The starting design is an antibody Fv, made of heavy-chain (HC) and light-chain (LC) variable domains, modelled against 4a-hydroxytetrahydrobiopterin dehydratase from a Gammaproteobacteria bacterium. All structures and verdicts on binding here come from computation, and none from experiment.

Target: MGNVEQGIRERLARELPQWSLEQDHLRRHYATGGWRTSMLLANGISHLAELAWHHPDLEVSWGGVVVRLRTHSENAITDKDFELAAMIEQSATWRPAEGSSLEGAPRQGQWRYLDEA

Starting design: VH: DVQLQESGPSLVKPSQTLSLTCSVTGDDTKYGYRSWIRKFPGNRLEYMGYVMYSGYSYYNPSLKSRISITRDTSKNQYYLDLNSVTTEDTATYYCANGAAEYWGQGTLVTVSA VL: DIVLTQSPATLSVTPGNSVSLSCRASQSIGDNLHWYQQKSHESPRLLIKYVSTRESGIPSRFRGRGRGTRFRLSINSVETEDFGMYFCQQISEGLYTFGGGTKLEIK

Numbering runs sequentially along each chain, and residues without an HC or LC label belong to the target. The Fv sits across a helix near the target's N-terminus and the loop that follows. On the helix, LC Thr53 hydrogen-bonds to Gln6, LC Lys49 forms a salt bridge with Glu10, and HC Tyr31, Gly32 and Tyr33 hold Arg14 and Ala13. In the loop, Pro17 lies against HC Tyr33, Tyr50 and Met52. CDR-H2 also reaches Glu89, Gln90 and Thr93 on another helix.

The first mutant combines HC Tyr33Arg, Tyr53Phe and Tyr56Phe, and is predicted to bind worse. HC Tyr33 had packed on Pro17 and hydrogen-bonded to the Ala13 backbone, HC Tyr53 had grazed Gln90, and HC Tyr56 had rested on Thr93 while bonding to the Asp115 backbone. The mutant has no reliable placement, so its contacts are unknown. Arginine may be a poor replacement for a ring against proline, and phenylalanine has no hydroxyl to offer.

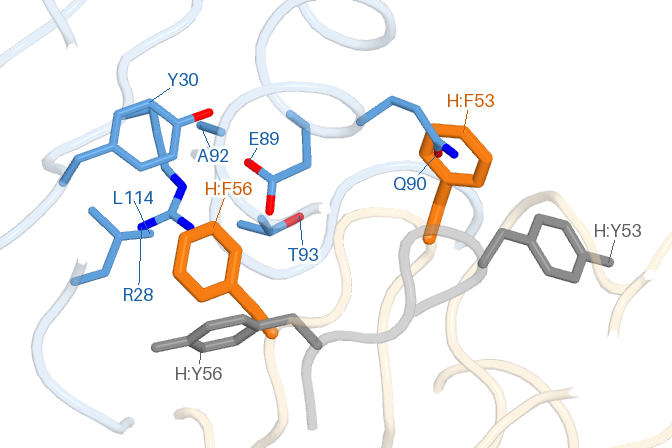
HC Tyr56Phe and Tyr53Phe near Glu89, Gln90 and Thr93, overlaid on the earlier pose, with old side chains gray, new ones orange and target residues blue. Dashes in these pictures mark polar contacts in a single prediction; the text counts only contacts that most of the models share.

With HC Tyr31Asn and Tyr56Pro, the modelled interaction gets weaker. Again no dependable pose emerges. Asparagine offers Arg14 less packing surface than the ring did, while proline removes the side chain that met Thr93 and Asp115 and constrains the CDR-H2 backbone. Either could be responsible.

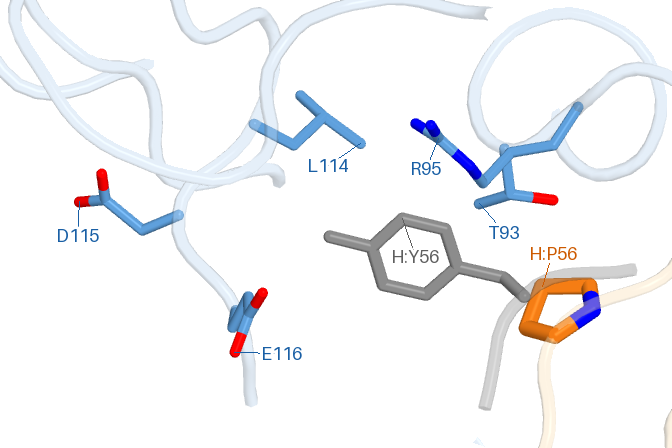
HC Tyr56Pro, with Thr93, Arg95 and Asp115.

HC Gly32Lys with LC Glu93Leu comes out ahead in the prediction. In CDR-H1, HC Lys32 keeps glycine's backbone hydrogen bond to Arg14 and adds packing on Glu15, an acidic neighbor that plausibly suits it. In CDR-L3, LC Leu93 packs on Gln18, where glutamate had no steady partner. HC Tyr33 also gains packing on Ala13, although hydrogen bonds to Thr93 and Arg95 are lost. Both substitutions enter the running best.

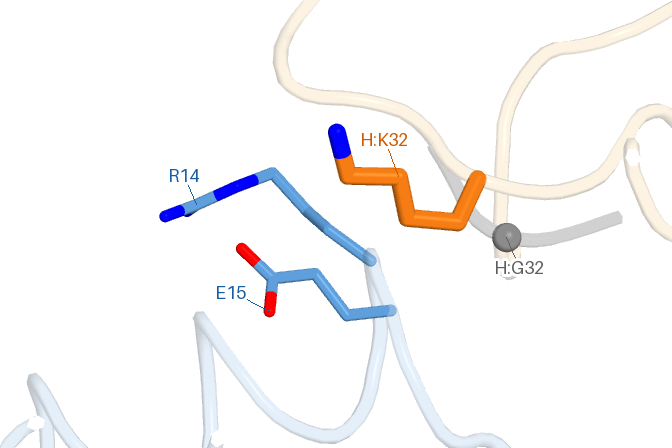
HC Gly32Lys beside Arg14 and Glu15.

Adding HC Tyr56Gly, HC Glu101Asp and LC Leu95Lys is predicted to be helpful. HC Tyr56, which had come to lie against Thr93, Arg95 and Glu116, gives way to a glycine that bonds backbone to backbone with Thr93, perhaps because the loop can approach more closely. HC residue 101 still only brushes Arg14, and LC residue 95 has no lasting contact. Elsewhere, LC Asp31 gains a salt bridge with Arg9, and LC Leu93 swaps its packing on Gln18 for a backbone hydrogen bond. All three substitutions are carried forward, with the credit shared.

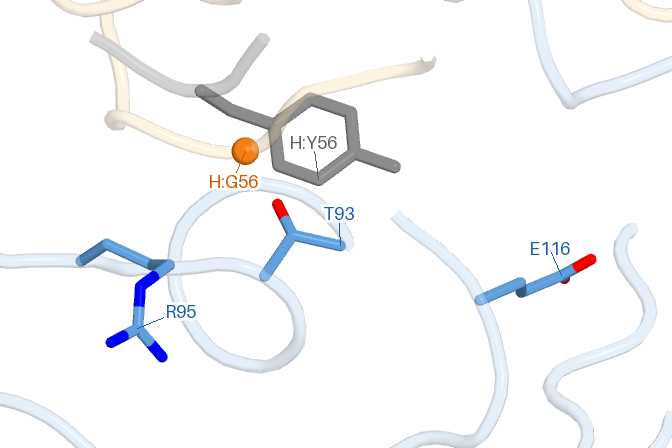
HC Tyr56Gly, with Thr93, Arg95 and Glu116.

The mutant carrying LC Asp31Trp and Thr53Ser is predicted to bind far worse. It finds no convincing position on the target. Tryptophan cannot form the salt bridge with Arg9, which is the likelier problem, since serine retains a hydroxyl that could still bond to Gln6.

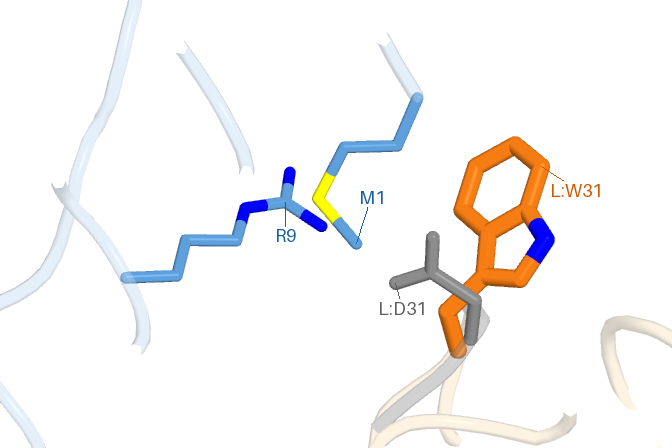
LC Asp31Trp near Met1 and Arg9, overlaid on the earlier pose.

HC Tyr33Arg together with HC Tyr50Arg falls far behind in the prediction. Both tyrosines had packed on Pro17, with hydrogen bonds to the Ala13 backbone and Gln18 respectively. Aromatic faces pair well with proline, and putting two flexible cations there, close to Arg14, may explain why the pose becomes uncertain.

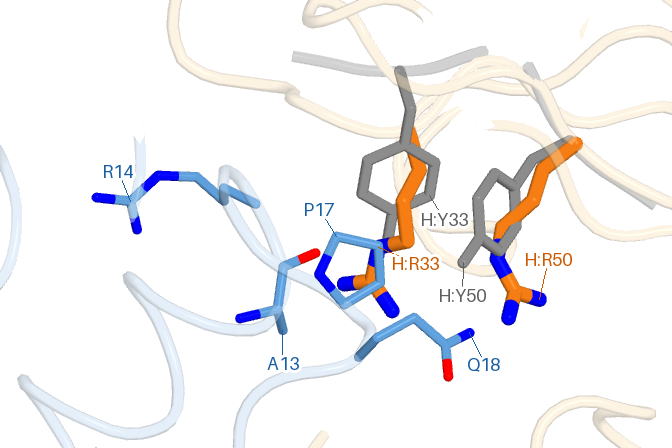
HC Tyr33Arg and Tyr50Arg around Ala13, Arg14, Pro17 and Gln18, overlaid on the earlier pose.

Restoring two starting residues through HC Lys32Gly and Gly56Tyr makes the modelled interaction much weaker. Glycine cannot pack on Glu15, and tyrosine returns bulk where the backbone had met Thr93. No trustworthy pose results, although the starting design docks with these same residues, so their effect apparently depends on the substitutions around them.

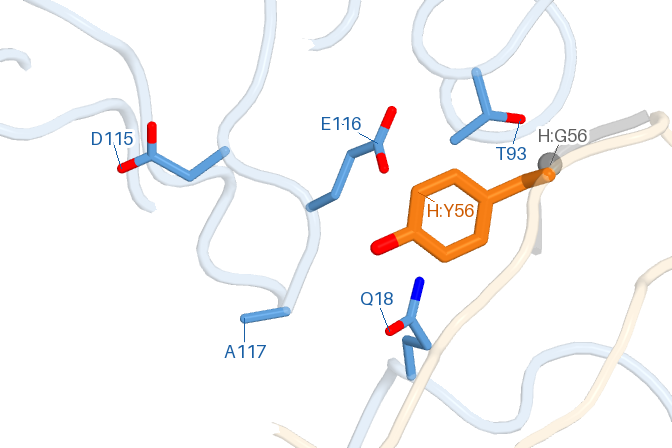
HC Gly56Tyr, with Thr93, Asp115 and Glu116.

HC Tyr50Thr and Asp101Gln are predicted to be very harmful as a pair. Threonine is probably too short to cover Pro17 and reach Gln18 as tyrosine did. Glutamine also removes a negative charge near Arg14, though that contact was marginal. With the placement unresolved, the lost ring is only the leading suspect.

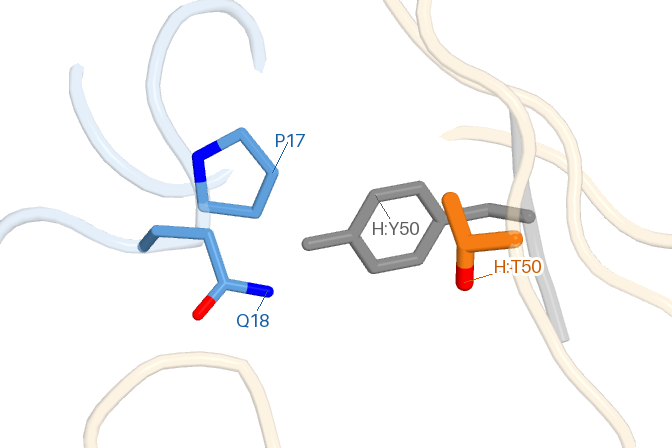
HC Tyr50Thr beside Pro17 and Gln18.

A mutant with HC Lys32Asp, HC Ala100Leu and LC Lys95Met is predicted to bind much worse. It cannot be docked with confidence. Of the three original residues, only HC Lys32 had steady target contacts, and aspartate there would bring a negative charge up to Glu15, making repulsion a reasonable guess.

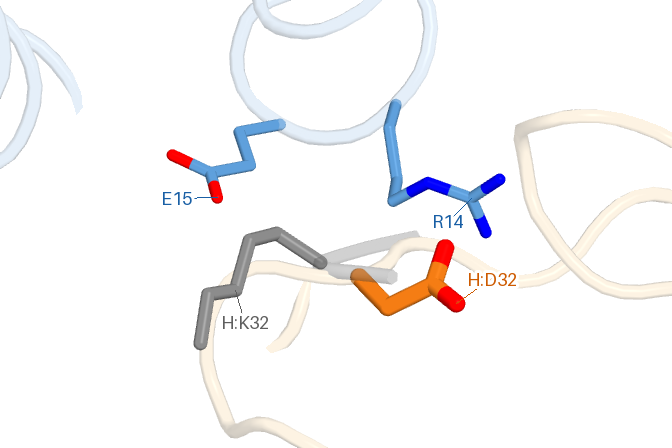
HC Lys32Asp next to Arg14 and Glu15.

Under HC Tyr50Arg, HC Ser54Ile and LC Tyr96Arg, the modelled interaction gets far weaker. No clear pose remains. Pro17 again loses an aromatic partner, a branched side chain replaces the small serine against Gln90, and another cation replaces a ring that skimmed Ala13 and Pro17. The middle of this site seems unsuited to added arginines.

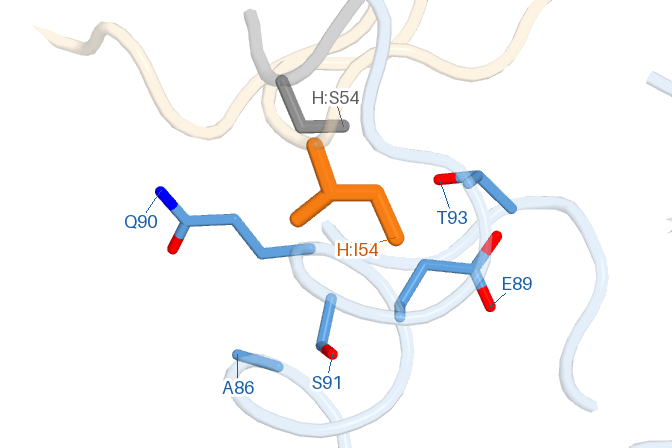
HC Ser54Ile near Glu89, Gln90 and Thr93, overlaid on the earlier pose.

LC Asp31Tyr plus LC Leu93Ile comes out far behind in the prediction. The mutant's position is undetermined. As with tryptophan, an aromatic residue removes the charge that paired with Arg9. Isoleucine looks conservative, but its branching near the backbone could disturb the hydrogen bond to Gln18.

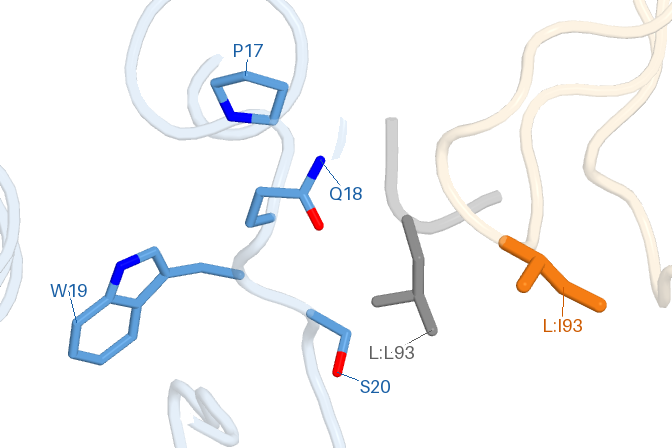
LC Leu93Ile near Pro17, Gln18 and Trp19, overlaid on the earlier pose.

The combination of HC Ser54Gly and LC Lys49Ser is predicted to be strongly harmful. Here a pose survives and shows the losses. HC Gly54 hardly reaches Gln90 and lacks serine's backbone bond to Arg95, while LC Ser49 gives up the Glu10 salt bridge with nothing in its place. The bond from LC Leu93 to Gln18 disappears too. LC residue 49 shows that a framework position can be part of the interface.

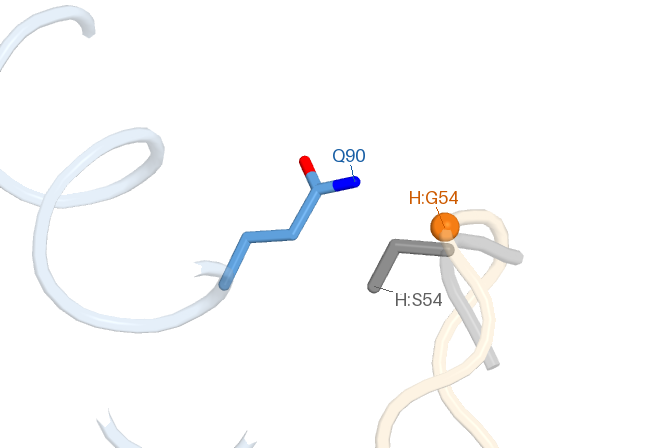
HC Ser54Gly beside Gln90, with the previous binder overlaid on the new pose.

HC Tyr33Lys, HC Ser57Gly and LC Asp31Gly give a mutant predicted to bind far worse. It has no credible docking. It sacrifices both the ring that covered Ala13, Arg14 and Pro17 and the acid that held Arg9, either of which probably matters more than the faint touch of HC Ser57 on Arg107.

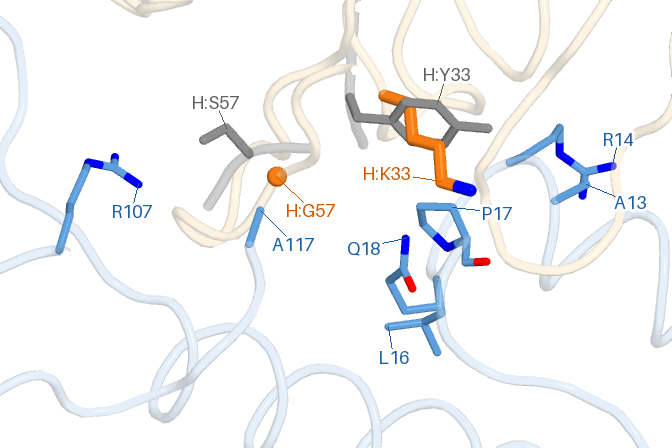
HC Tyr33Lys and Ser57Gly, with Ala13, Arg14, Pro17 and Arg107, overlaid on the earlier pose.

With HC Thr29Ser, HC Ala100Leu and LC Arg54Leu, the modelled interaction gets stronger. None of these positions contacts the target steadily, before or after. However, HC Ala99 now packs on Ala13 and HC Ser57 hydrogen-bonds to Arg107, suggesting an indirect adjustment of the loops. All three join the running best. Since HC Ala100Leu is tolerated here, it is less likely to have caused the earlier setback alongside HC Lys32Asp.

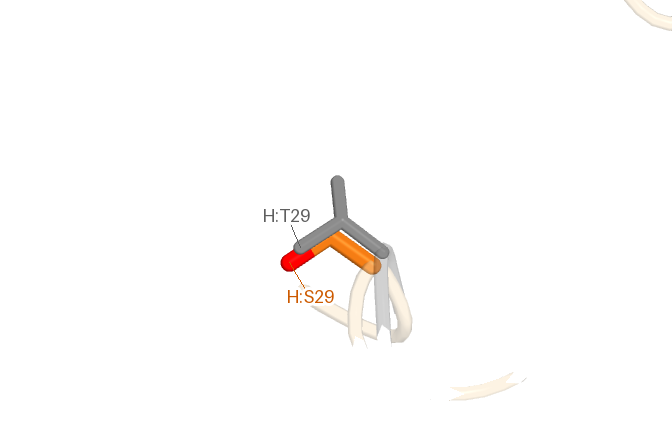
HC Thr29Ser, with no target residue close enough to draw.

LC Ile91Asn and Ser92Asn are together predicted to be helpful. Neither CDR-L3 position has a steady target contact in either form. LC Leu93 regains packing on Gln18 and LC Lys49 adds packing on Glu10, but contacts with Glu89 and Arg107 and a hydrogen bond to Arg9 are lost. This exchange does not clearly explain the gain. Both asparagines are kept.

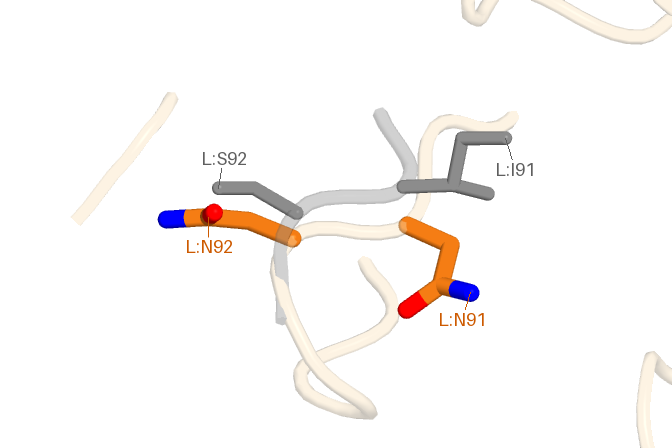
LC Ile91Asn and Ser92Asn, with no target residue near enough to show.

The mutant with HC Lys32Tyr, LC Lys49His and LC Tyr96Trp ends up far behind in the prediction. HC Tyr32 still packs on Glu15 but loses the backbone bond to Arg14. LC His49 hydrogen-bonds to Glu10 in place of the salt bridge, and LC Trp96 only grazes Pro17. CDR-H2 recovers contacts with Glu89, Thr93 and Arg95, while packing on Ala13, Arg14 and Gln18 thins. Removing two lysines that face glutamates plausibly costs more than those gains repay.

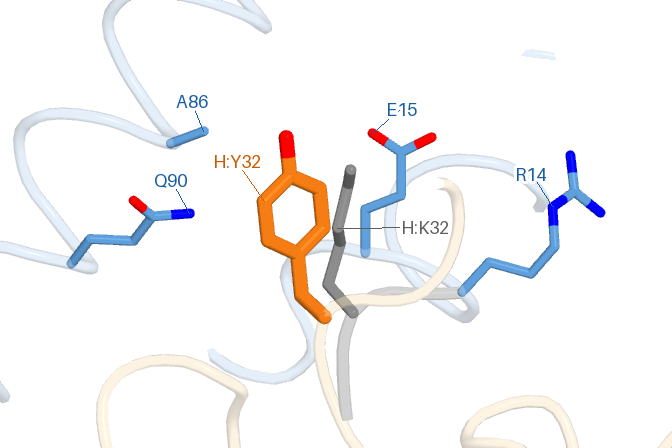
HC Lys32Tyr, with Arg14, Glu15 and Gln90.

The overall best is therefore the mutant that gained the two asparagines. It has a confidently modelled interface and is predicted to bind far better than the starting design. It carries HC Thr29Ser, Gly32Lys, Tyr56Gly, Ala100Leu and Glu101Asp, and LC Arg54Leu, Ile91Asn, Ser92Asn, Glu93Leu and Leu95Lys.

Final design: VH: DVQLQESGPSLVKPSQTLSLTCSVTGDDSKYKYRSWIRKFPGNRLEYMGYVMYSGGSYYNPSLKSRISITRDTSKNQYYLDLNSVTTEDTATYYCANGALDYWGQGTLVTVSA VL: DIVLTQSPATLSVTPGNSVSLSCRASQSIGDNLHWYQQKSHESPRLLIKYVSTLESGIPSRFRGRGRGTRFRLSINSVETEDFGMYFCQQNNLGKYTFGGGTKLEIK

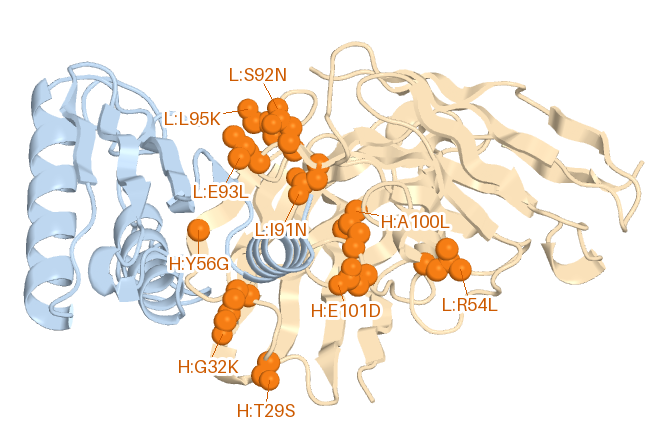
The whole final complex, with the target pale blue, the binder pale orange and side chains that differ from the start as orange spheres.

For this target, the predictions favor a binder that matches the charges of the N-terminal helix and covers the following loop with rings. That means an acid at LC 31 for Arg9, lysine at LC 49 for Glu10, and lysine at HC 32 against Glu15, with its backbone bonded to Arg14. Tyrosines at HC 33 and 50 enclose Pro17 and bond to Ala13 and Gln18, supported by leucine at LC 93 on Gln18 and a hydroxyl at LC 53 for Gln6. Near the other helix, the favored design has serine at HC 54 and glycine at HC 56. Because every substitution was tested in company, these preferences are inferences. The predictions argue against replacing the rings around Pro17 with basic or short residues, placing an acid against Glu15, or giving up the salt bridges to Arg9 and Glu10.